Engineer: The target is Topoisomerase II from Pseudomonas, possibly just one domain of it: MRTAKSMLLALAILSPLSAFAYTTDEVKATTVIKEHQTSVQKYAAIHNKPMPEIKEYTYGMKLDVAKVIRKSPDLQTCSVMPKLMTYEDSKGKLNTVQYQVLGGCRNSQ

The starting antibody Fv, with heavy and light chains each numbered sequentially, is: VH: QVQLVQSGAEVKKPGSSVKVSCKVSGGSFRDYHYNWVRQAPGQGLEWMGRIIPTLRETNYAQKFQGRVTITADESTSTAYMELSSLRSEDTAVYYCARAGEKGKSYIWGQGTMVTVSS VL: DIQMTQSPSSLSASVGDRVTITCQASQDISSYLNWYQHKPGKAPNLLISDASSLHTGVPSRFSGSGSGTHFTFTISSLQPEDIATYYCQHDVISSPSTFGQGTKLEIK

Folding the sequences together gives this model.
Amino acid sequence: MRTAKSMLLALAILSPLSAFAYTTDEVKATTVIKEHQTSVQKYAAIHNKPMPEIKEYTYGMKLDVAKVIRKSPDLQTCSVMPKLMTYEDSKGKLNTVQYQVLGGCRNSQ
Amino acid sequence: QVQLVQSGAEVKKPGSSVKVSCKVSGGSFRDYHYNWVRQAPGQGLEWMGRIIPTLRETNYAQKFQGRVTITADESTSTAYMELSSLRSEDTAVYYCARAGEKGKSYIWGQGTMVTVSS
Amino acid sequence: DIQMTQSPSSLSASVGDRVTITCQASQDISSYLNWYQHKPGKAPNLLISDASSLHTGVPSRFSGSGSGTHFTFTISSLQPEDIATYYCQHDVISSPSTFGQGTKLEIK
Repeated sequence: MRTAKSMLLALAILSPLSAFAYTTDEVKATTVIKEHQTSVQKYAAIHNKPMPEIKEYTYGMKLDVAKVIRKSPDLQTCSVMPKLMTYEDSKGKLNTVQYQVLGGCRNSQ
Repeated sequence: QVQLVQSGAEVKKPGSSVKVSCKVSGGSFRDYHYNWVRQAPGQGLEWMGRIIPTLRETNYAQKFQGRVTITADESTSTAYMELSSLRSEDTAVYYCARAGEKGKSYIWGQGTMVTVSS
Repeated sequence: DIQMTQSPSSLSASVGDRVTITCQASQDISSYLNWYQHKPGKAPNLLISDASSLHTGVPSRFSGSGSGTHFTFTISSLQPEDIATYYCQHDVISSPSTFGQGTKLEIK
């Protein structure tokens, strides 16, 4: 397991008592992914391109990044959050990678 | 065999800037993560920032935000760290470190001593 | 940025002793925490990645555990060559990273 937040996708099948409640941060993580994919789907349709599937980024992956189309927004959370980057490669194909970032939790003052 | 070779030691006056280079040989440059870490005399390791060329990402420690600039030149396989508005507390050895292919073990440069004195 | 607090700041122990160092993160970092050994004049050496994964070639007397905000590093039987400063570091792909302040380990 590369990320603890991958567990959000697995929790939907747990028994009602075991999957009682998602944290606010887990809901935000699901929302970030959904909003990113919705935006990319619109972009793909407008430009007549296939919708890319999400691939996990790992250290040292060779990515042919010719043009960054969209990065998911950073969120003000106190936990690890998913980050998505959709880009066009040198052949104009859309690609999406997912990696993890720390939420931007600040002193609340 | 991958090696990180840093520029030589520097002596600087307060208020000036320093730019340390880190040339990478023996491997791919843009696919890896380049960290900058310093160690002042008698102090622990202090992470300053990182550039990830392939993800188009640069991150800075809050302490250095506004004073540090980390860049990469893919054509020369060189990462740079520039620290401005130097103070005596910035006297330290500055290291570049490349995250390994699996991302866990770093390959470290030899270090660059920067001395800030009036 | 995350604060990483190590305990203790220094310790002295005898060969064969069990040594425990802890690291507290100021926010949930999942299991994204590494442990390094740093000897004078040498580059930091990775011992444990992702809280508990022993790095290749590292002796099995080293171990780590924890997740969230509290992490523990253990040397099960201290050896003379283990004199060093030990650091925890959180490391998530595209975010600021932080080292703990370090733990100086000496042999009595």

Analyst: All structures and changes in binding here are computed predictions, not measurements.

Engineer: What does heavy A99P+E101K do? In CDR-H3, Ala99 rests against target Tyr59, and Glu101 grazes Tyr59 and Gly60.

Analyst: It is predicted to be strongly deleterious, and no reliable complex emerges. Proline restricts the backbone and lysine reverses a charge, but this variant cannot separate their effects.

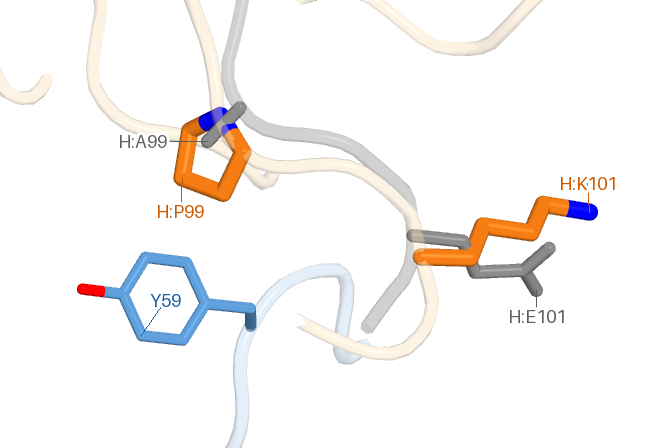
Heavy A99P+E101K is overlaid on the parent pose near target Tyr59, with old side chains gray, new ones orange and target residues blue. Here and below, any dashes link polar atoms that lie close in one sampled model; some don't hold up in repeat predictions, and the text doesn't count them.

Engineer: How about heavy L55R? This CDR-H2 leucine lies against target Tyr57 and Tyr99, and its backbone hydrogen-bonds to Lys71.

Analyst: Predicted affinity falls sharply, leaving the binding mode uncertain. Arginine probably suits this spot poorly because it brings a charge into a largely hydrophobic patch.

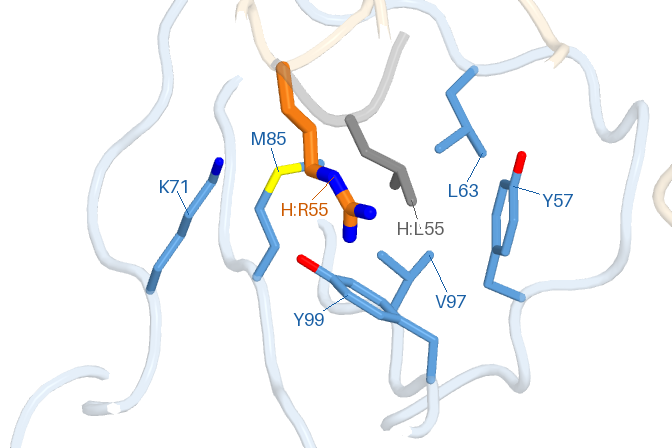
Heavy L55R is overlaid on the parent pose near target Tyr57, Lys71 and Tyr99.

Engineer: And heavy T58I+A99P? Thr58 has no lasting target contact, while Ala99 touches target Tyr59.

Analyst: The predicted effect is positive, and this becomes the parent sequence. Ile58 makes no lasting contact either, and Pro99 stays against Tyr59. Heavy Thr54 and Arg56 now press on target Leu63 and Val65 respectively, while heavy His33 lets go of Tyr57. The loops may settle differently, though neither mutation can be credited alone. Proline is evidently tolerated here, which casts suspicion on E101K in the earlier pair.

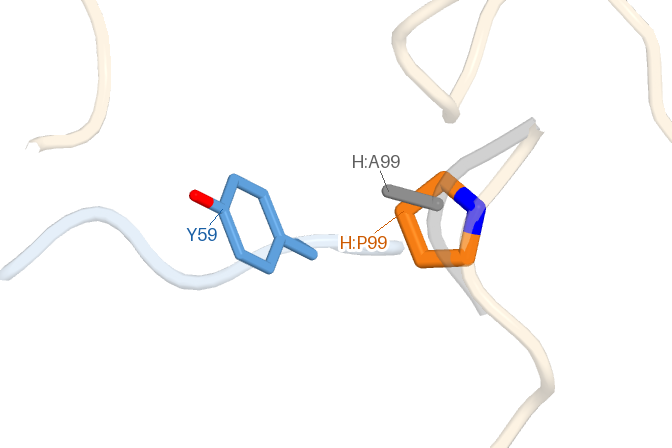
Heavy A99P is shown beside target Tyr59.

Engineer: What happens with heavy R30M+E57Y? Arg30 hydrogen-bonds to the backbone of target Leu63. Glu57 forms a salt bridge with Lys71, and both touches and hydrogen-bonds to Tyr99.

Analyst: It scores far below the parent sequence, with no dependable placement. Methionine cannot replace arginine's hydrogen bond and tyrosine cannot form the salt bridge, so either loss might contribute.

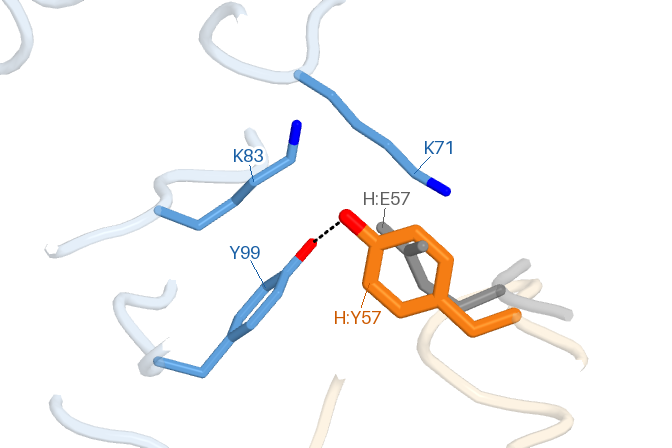
Heavy E57Y is shown with target Lys71, Lys83 and Tyr99.

Engineer: Take heavy D31L+L55E. Asp31 sits against target Gly60 and Lys62, with a backbone hydrogen bond to the first and a salt bridge to the second. Leu55 meets Tyr57 and Tyr99.

Analyst: This is predicted to weaken binding greatly, and the complex is unresolved. Swapping the acidic and hydrophobic roles plausibly hurts both sites: Lys62 loses its partner, and the tyrosines face a charge.

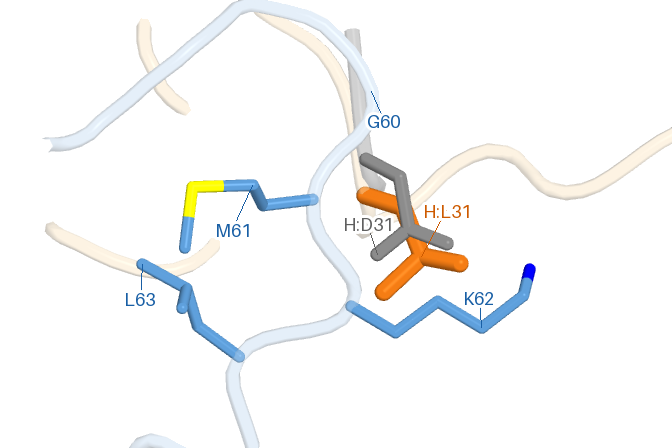
Heavy D31L is overlaid on the parent pose near target Gly60 and Lys62.

Engineer: What of heavy R30N+L55K, replacing the arginine bonded to target Leu63 and the leucine against the tyrosines?

Analyst: The predicted effect is strongly negative, without a trustworthy pose. Asparagine may be too short to reach Leu63. Variants with either charge at heavy 55 fare badly, suggesting a need for hydrophobicity, although only L55R isolates that position.

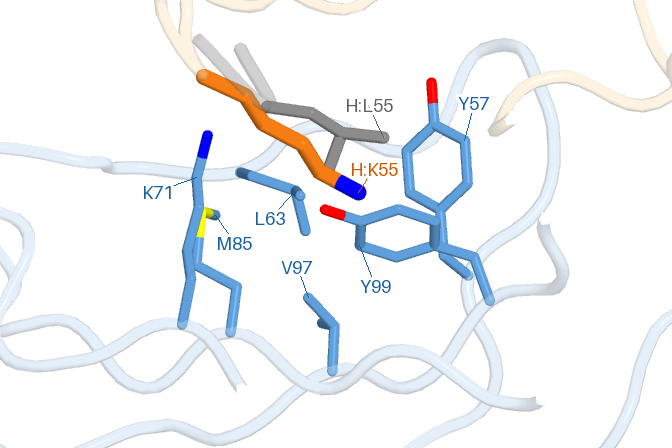
Heavy L55K is overlaid on the parent pose near target Tyr57, Lys71 and Tyr99.

Engineer: How does heavy H33S + light S95G fare? His33 contacts target Tyr59. Ser95, in CDR-L3, touches Leu102 and hydrogen-bonds to its backbone.

Analyst: Predicted affinity drops steeply, and the antibody has no clear position. Both side chains shrink, which may remove support from two parts of the interface at once.

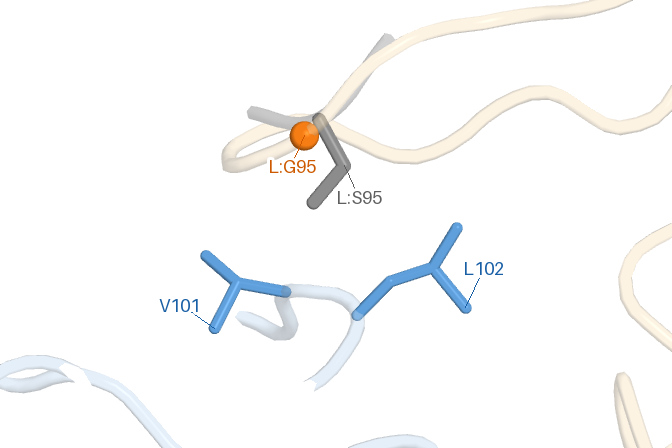
Light S95G is overlaid on the parent pose near target Val101 and Leu102.

Engineer: In CDR-L1, what about light I29Q+S30E+Y32L? Ile29 brushes target Val80 and Leu102, Ser30 brushes Val80, and Tyr32 lies against Arg2, Val80 and Gln100.

Analyst: The variant is predicted to be deleterious. Gln29 only grazes Val80, while Glu30 and Leu32 sit against it, but the tyrosine's other contacts disappear. Light Gln27 and His90 gain contact with target Leu102, whereas the heavy chain loses packing at Gly60, Leu63 and Val65. Leucine may cover too little surface to replace the ring, though the mutations are not separated.

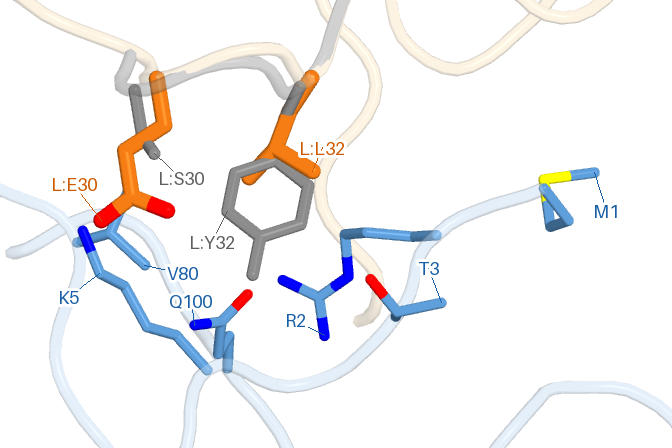
Light Y32L and S30E are shown with target Arg2, Val80 and Gln100.

Engineer: And heavy Y32S + light I93T? That tyrosine rests on target Gly60, and the isoleucine on Tyr57 and Tyr99.

Analyst: It scores far below the parent sequence and gives no credible complex. Both replacements are smaller and more polar, so lost hydrophobic contact is a likely cause.

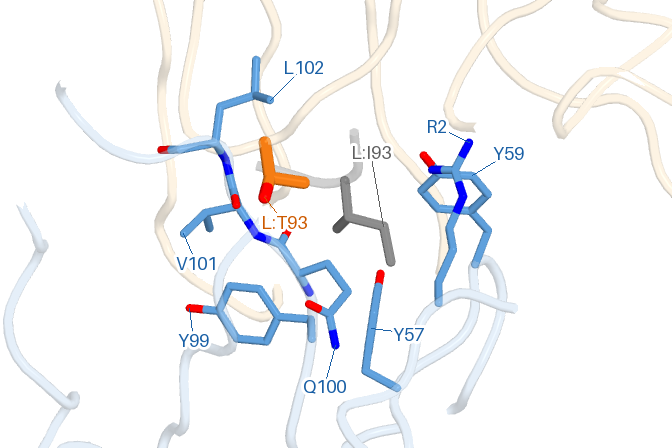
Light I93T is overlaid on the parent pose near target Tyr57, Tyr59 and Tyr99.

Engineer: What does light S30N+Y32R+I93V give? Ser30 skims target Val80, Tyr32 meets Arg2, Val80 and Gln100, and Ile93 meets Tyr57 and Tyr99.

Analyst: Binding is predicted to weaken markedly, with the pose left in doubt. The new arginine might be repelled by target Arg2, and valine has less reach than isoleucine. Neither explanation is isolated.

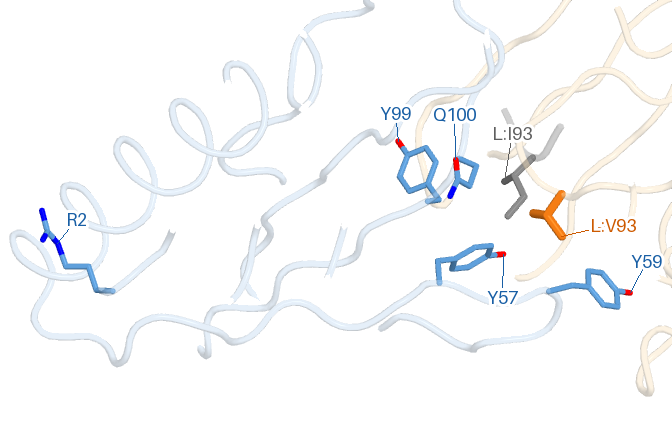
Light I93V is shown with target Tyr57, Tyr59 and Tyr99.

Engineer: Consider heavy R56W+E57W. Arg56 leans on target Val65 and hydrogen-bonds to its backbone, while its own backbone bonds to Lys71. Glu57 engages Lys71 and Tyr99.

Analyst: The pair is predicted to be highly deleterious, and no convincing arrangement appears. Adjacent tryptophans may crowd this polar site. As with tyrosine at heavy 57, the salt bridge is no longer possible.

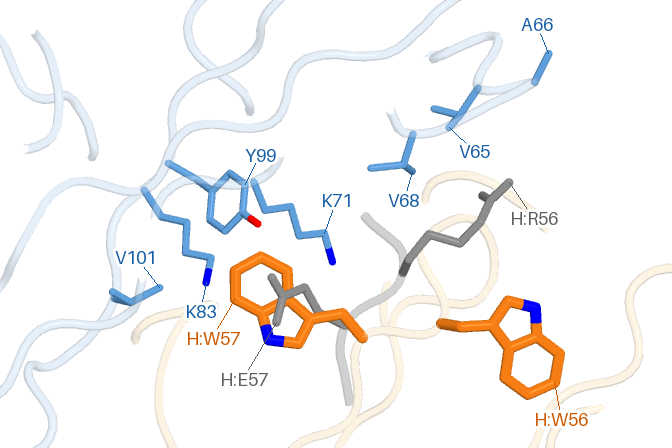
Heavy R56W+E57W is overlaid on the parent pose near target Val65, Lys71 and Tyr99.

Engineer: What about heavy T54P? The threonine touches target Leu63.

Analyst: Predicted affinity rises, and this is the new parent sequence. Pro54 makes only glancing contact with target Tyr57, Leu63, Val65 and Met85, and heavy Arg30 loses its hydrogen bond to Leu63, so that bond appears dispensable. The contacts do not explain the gain. Proline may hold CDR-H2 in a suitable shape.

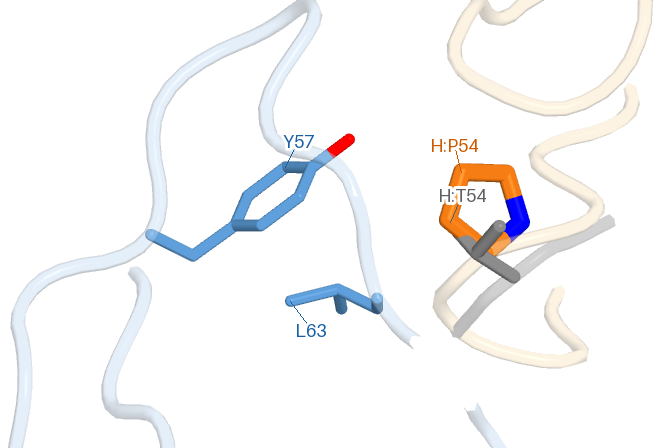
Heavy T54P is shown with target Tyr57 and Leu63.

Engineer: How about light H55Q+I93L+S94G? His55 has no persistent target contact, Ile93 now touches target Tyr57, Tyr59 and Tyr99, and Ser94 touches Tyr99.

Analyst: This is predicted to be beneficial, so all three mutations enter the parent sequence. Gln55 has no persistent contact either, and Leu93 keeps only Tyr57. Gly94 forms a hydrogen bond with target Gln100, backbone to backbone, and heavy Tyr32 gains contact with Tyr59. Glycine's flexibility may let CDR-L3 pair with the target strand while leucine preserves hydrophobic bulk, but the credit belongs to the set.

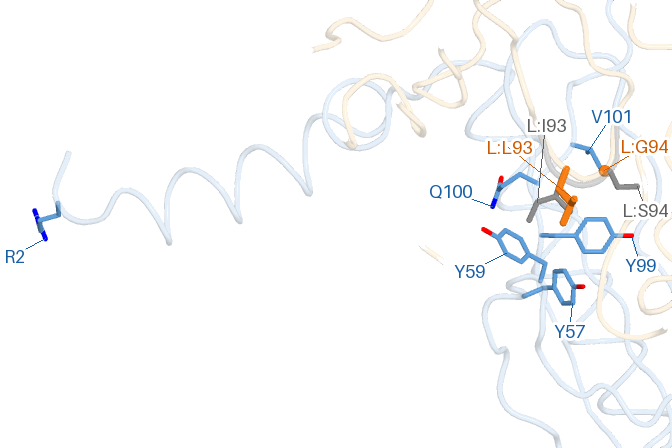
Light I93L and S94G are shown with target Tyr57, Tyr59, Tyr99 and Gln100.

Engineer: And light I29V, where the isoleucine just brushes target Val80 and Leu102?

Analyst: It is predicted to be neutral, and the parent sequence keeps isoleucine. Valine grazes the same residues, so the missing carbon probably matters little at this edge.

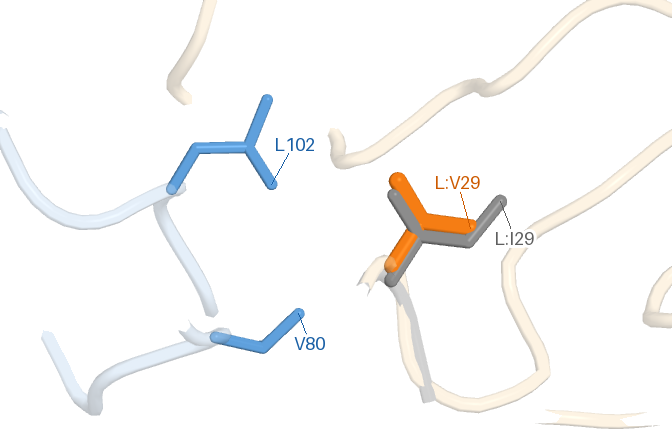
Light I29V is shown with target Val80 and Leu102.

Engineer: What follows from heavy D31N + light S30P+G94R? Asp31 engages target Gly60 and Lys62, Ser30 now sits against Val80, and Gly94 bonds to the Gln100 backbone.

Analyst: The predicted effect is strongly negative, and the antibody adopts a different pose. Asn31 merely grazes target Cys78, Pro30 lands on Tyr57, Leu63 and Tyr99, and Arg94 finds no stable partner. Losing the salt bridge or crowding the glycine's site could each undermine the earlier arrangement.

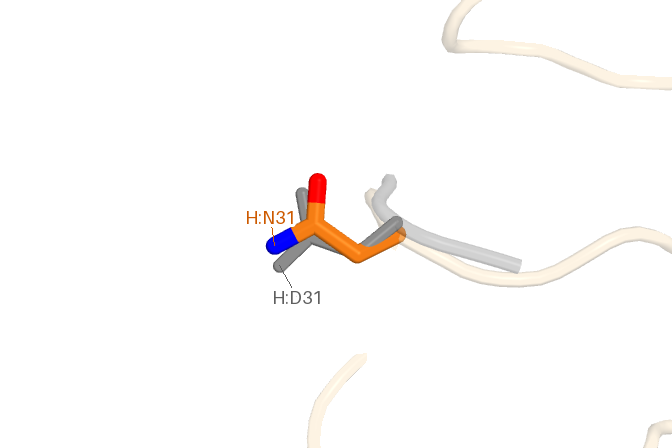
Heavy D31N is shown with the parent overlaid on the new pose, with no target residue near enough to draw.

Engineer: What does heavy P99F do? The proline rests against target Tyr59.

Analyst: It scores below the parent sequence and is not kept. Phe99 retains that contact and adds a hydrogen bond to Tyr59 through its backbone. Heavy Arg30 bonds to target Leu63 again, and heavy His33 recovers its contact and hydrogen bond with Tyr57. These gains do not explain the outcome. Perhaps the large ring strains CDR-H3, or proline's rigidity is missed.

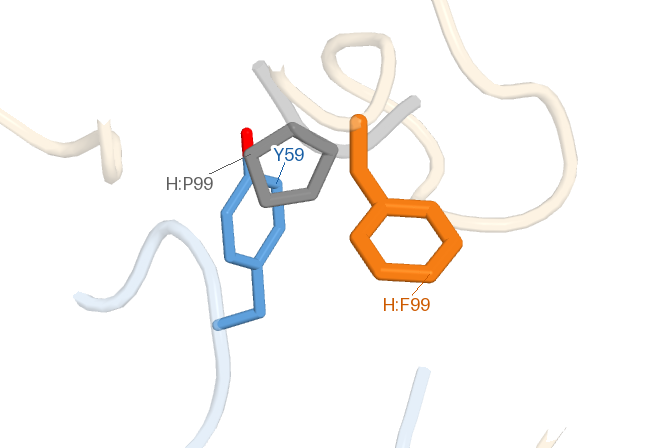
Heavy P99F is shown beside target Tyr59.

Engineer: Which design is best overall?

Analyst: The one carrying heavy T54P+T58I+A99P and light H55Q+I93L+S94G. It is predicted to bind far more strongly than the start, with a confidently modelled interface. Its sequence is: VH: QVQLVQSGAEVKKPGSSVKVSCKVSGGSFRDYHYNWVRQAPGQGLEWMGRIIPPLREINYAQKFQGRVTITADESTSTAYMELSSLRSEDTAVYYCARPGEKGKSYIWGQGTMVTVSS VL: DIQMTQSPSSLSASVGDRVTITCQASQDISSYLNWYQHKPGKAPNLLISDASSLQTGVPSRFSGSGSGTHFTFTISSLQPEDIATYYCQHDVLGSPSTFGQGTKLEIK

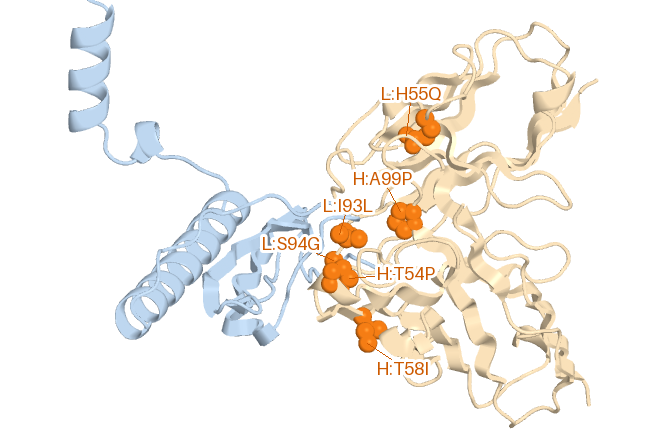
The whole final complex is shown with the target pale blue, the antibody pale orange and the mutated side chains as orange spheres.

Engineer: What does this target want from a binder?

Analyst: The predictions favor hydrophobic cover for its tyrosines: heavy Leu55 against Tyr57 and Tyr99, light Leu93 and heavy Pro54 against Tyr57, and heavy Tyr32, His33 and Pro99 against Tyr59. They favor acidic partners for its lysines, heavy Asp31 for Lys62 and heavy Glu57 for Lys71, with heavy Arg56 bonding to the Val65 backbone.

Along the target strand from Gln100 to Leu102, the favored design uses small residues that hydrogen-bond to the backbone, light Gly94 and Ser95. Light Tyr32 and Val92 cover that stretch and target Val80.

The predictions argue most directly against arginine at heavy 55 and phenylalanine at heavy 99. Evidence from combined mutations also discourages other charges at heavy 55, removing either acid, replacing either chain's Tyr32, and shortening light 93. Extra contacts alone do not ensure better predicted binding, and loop shape may matter as much.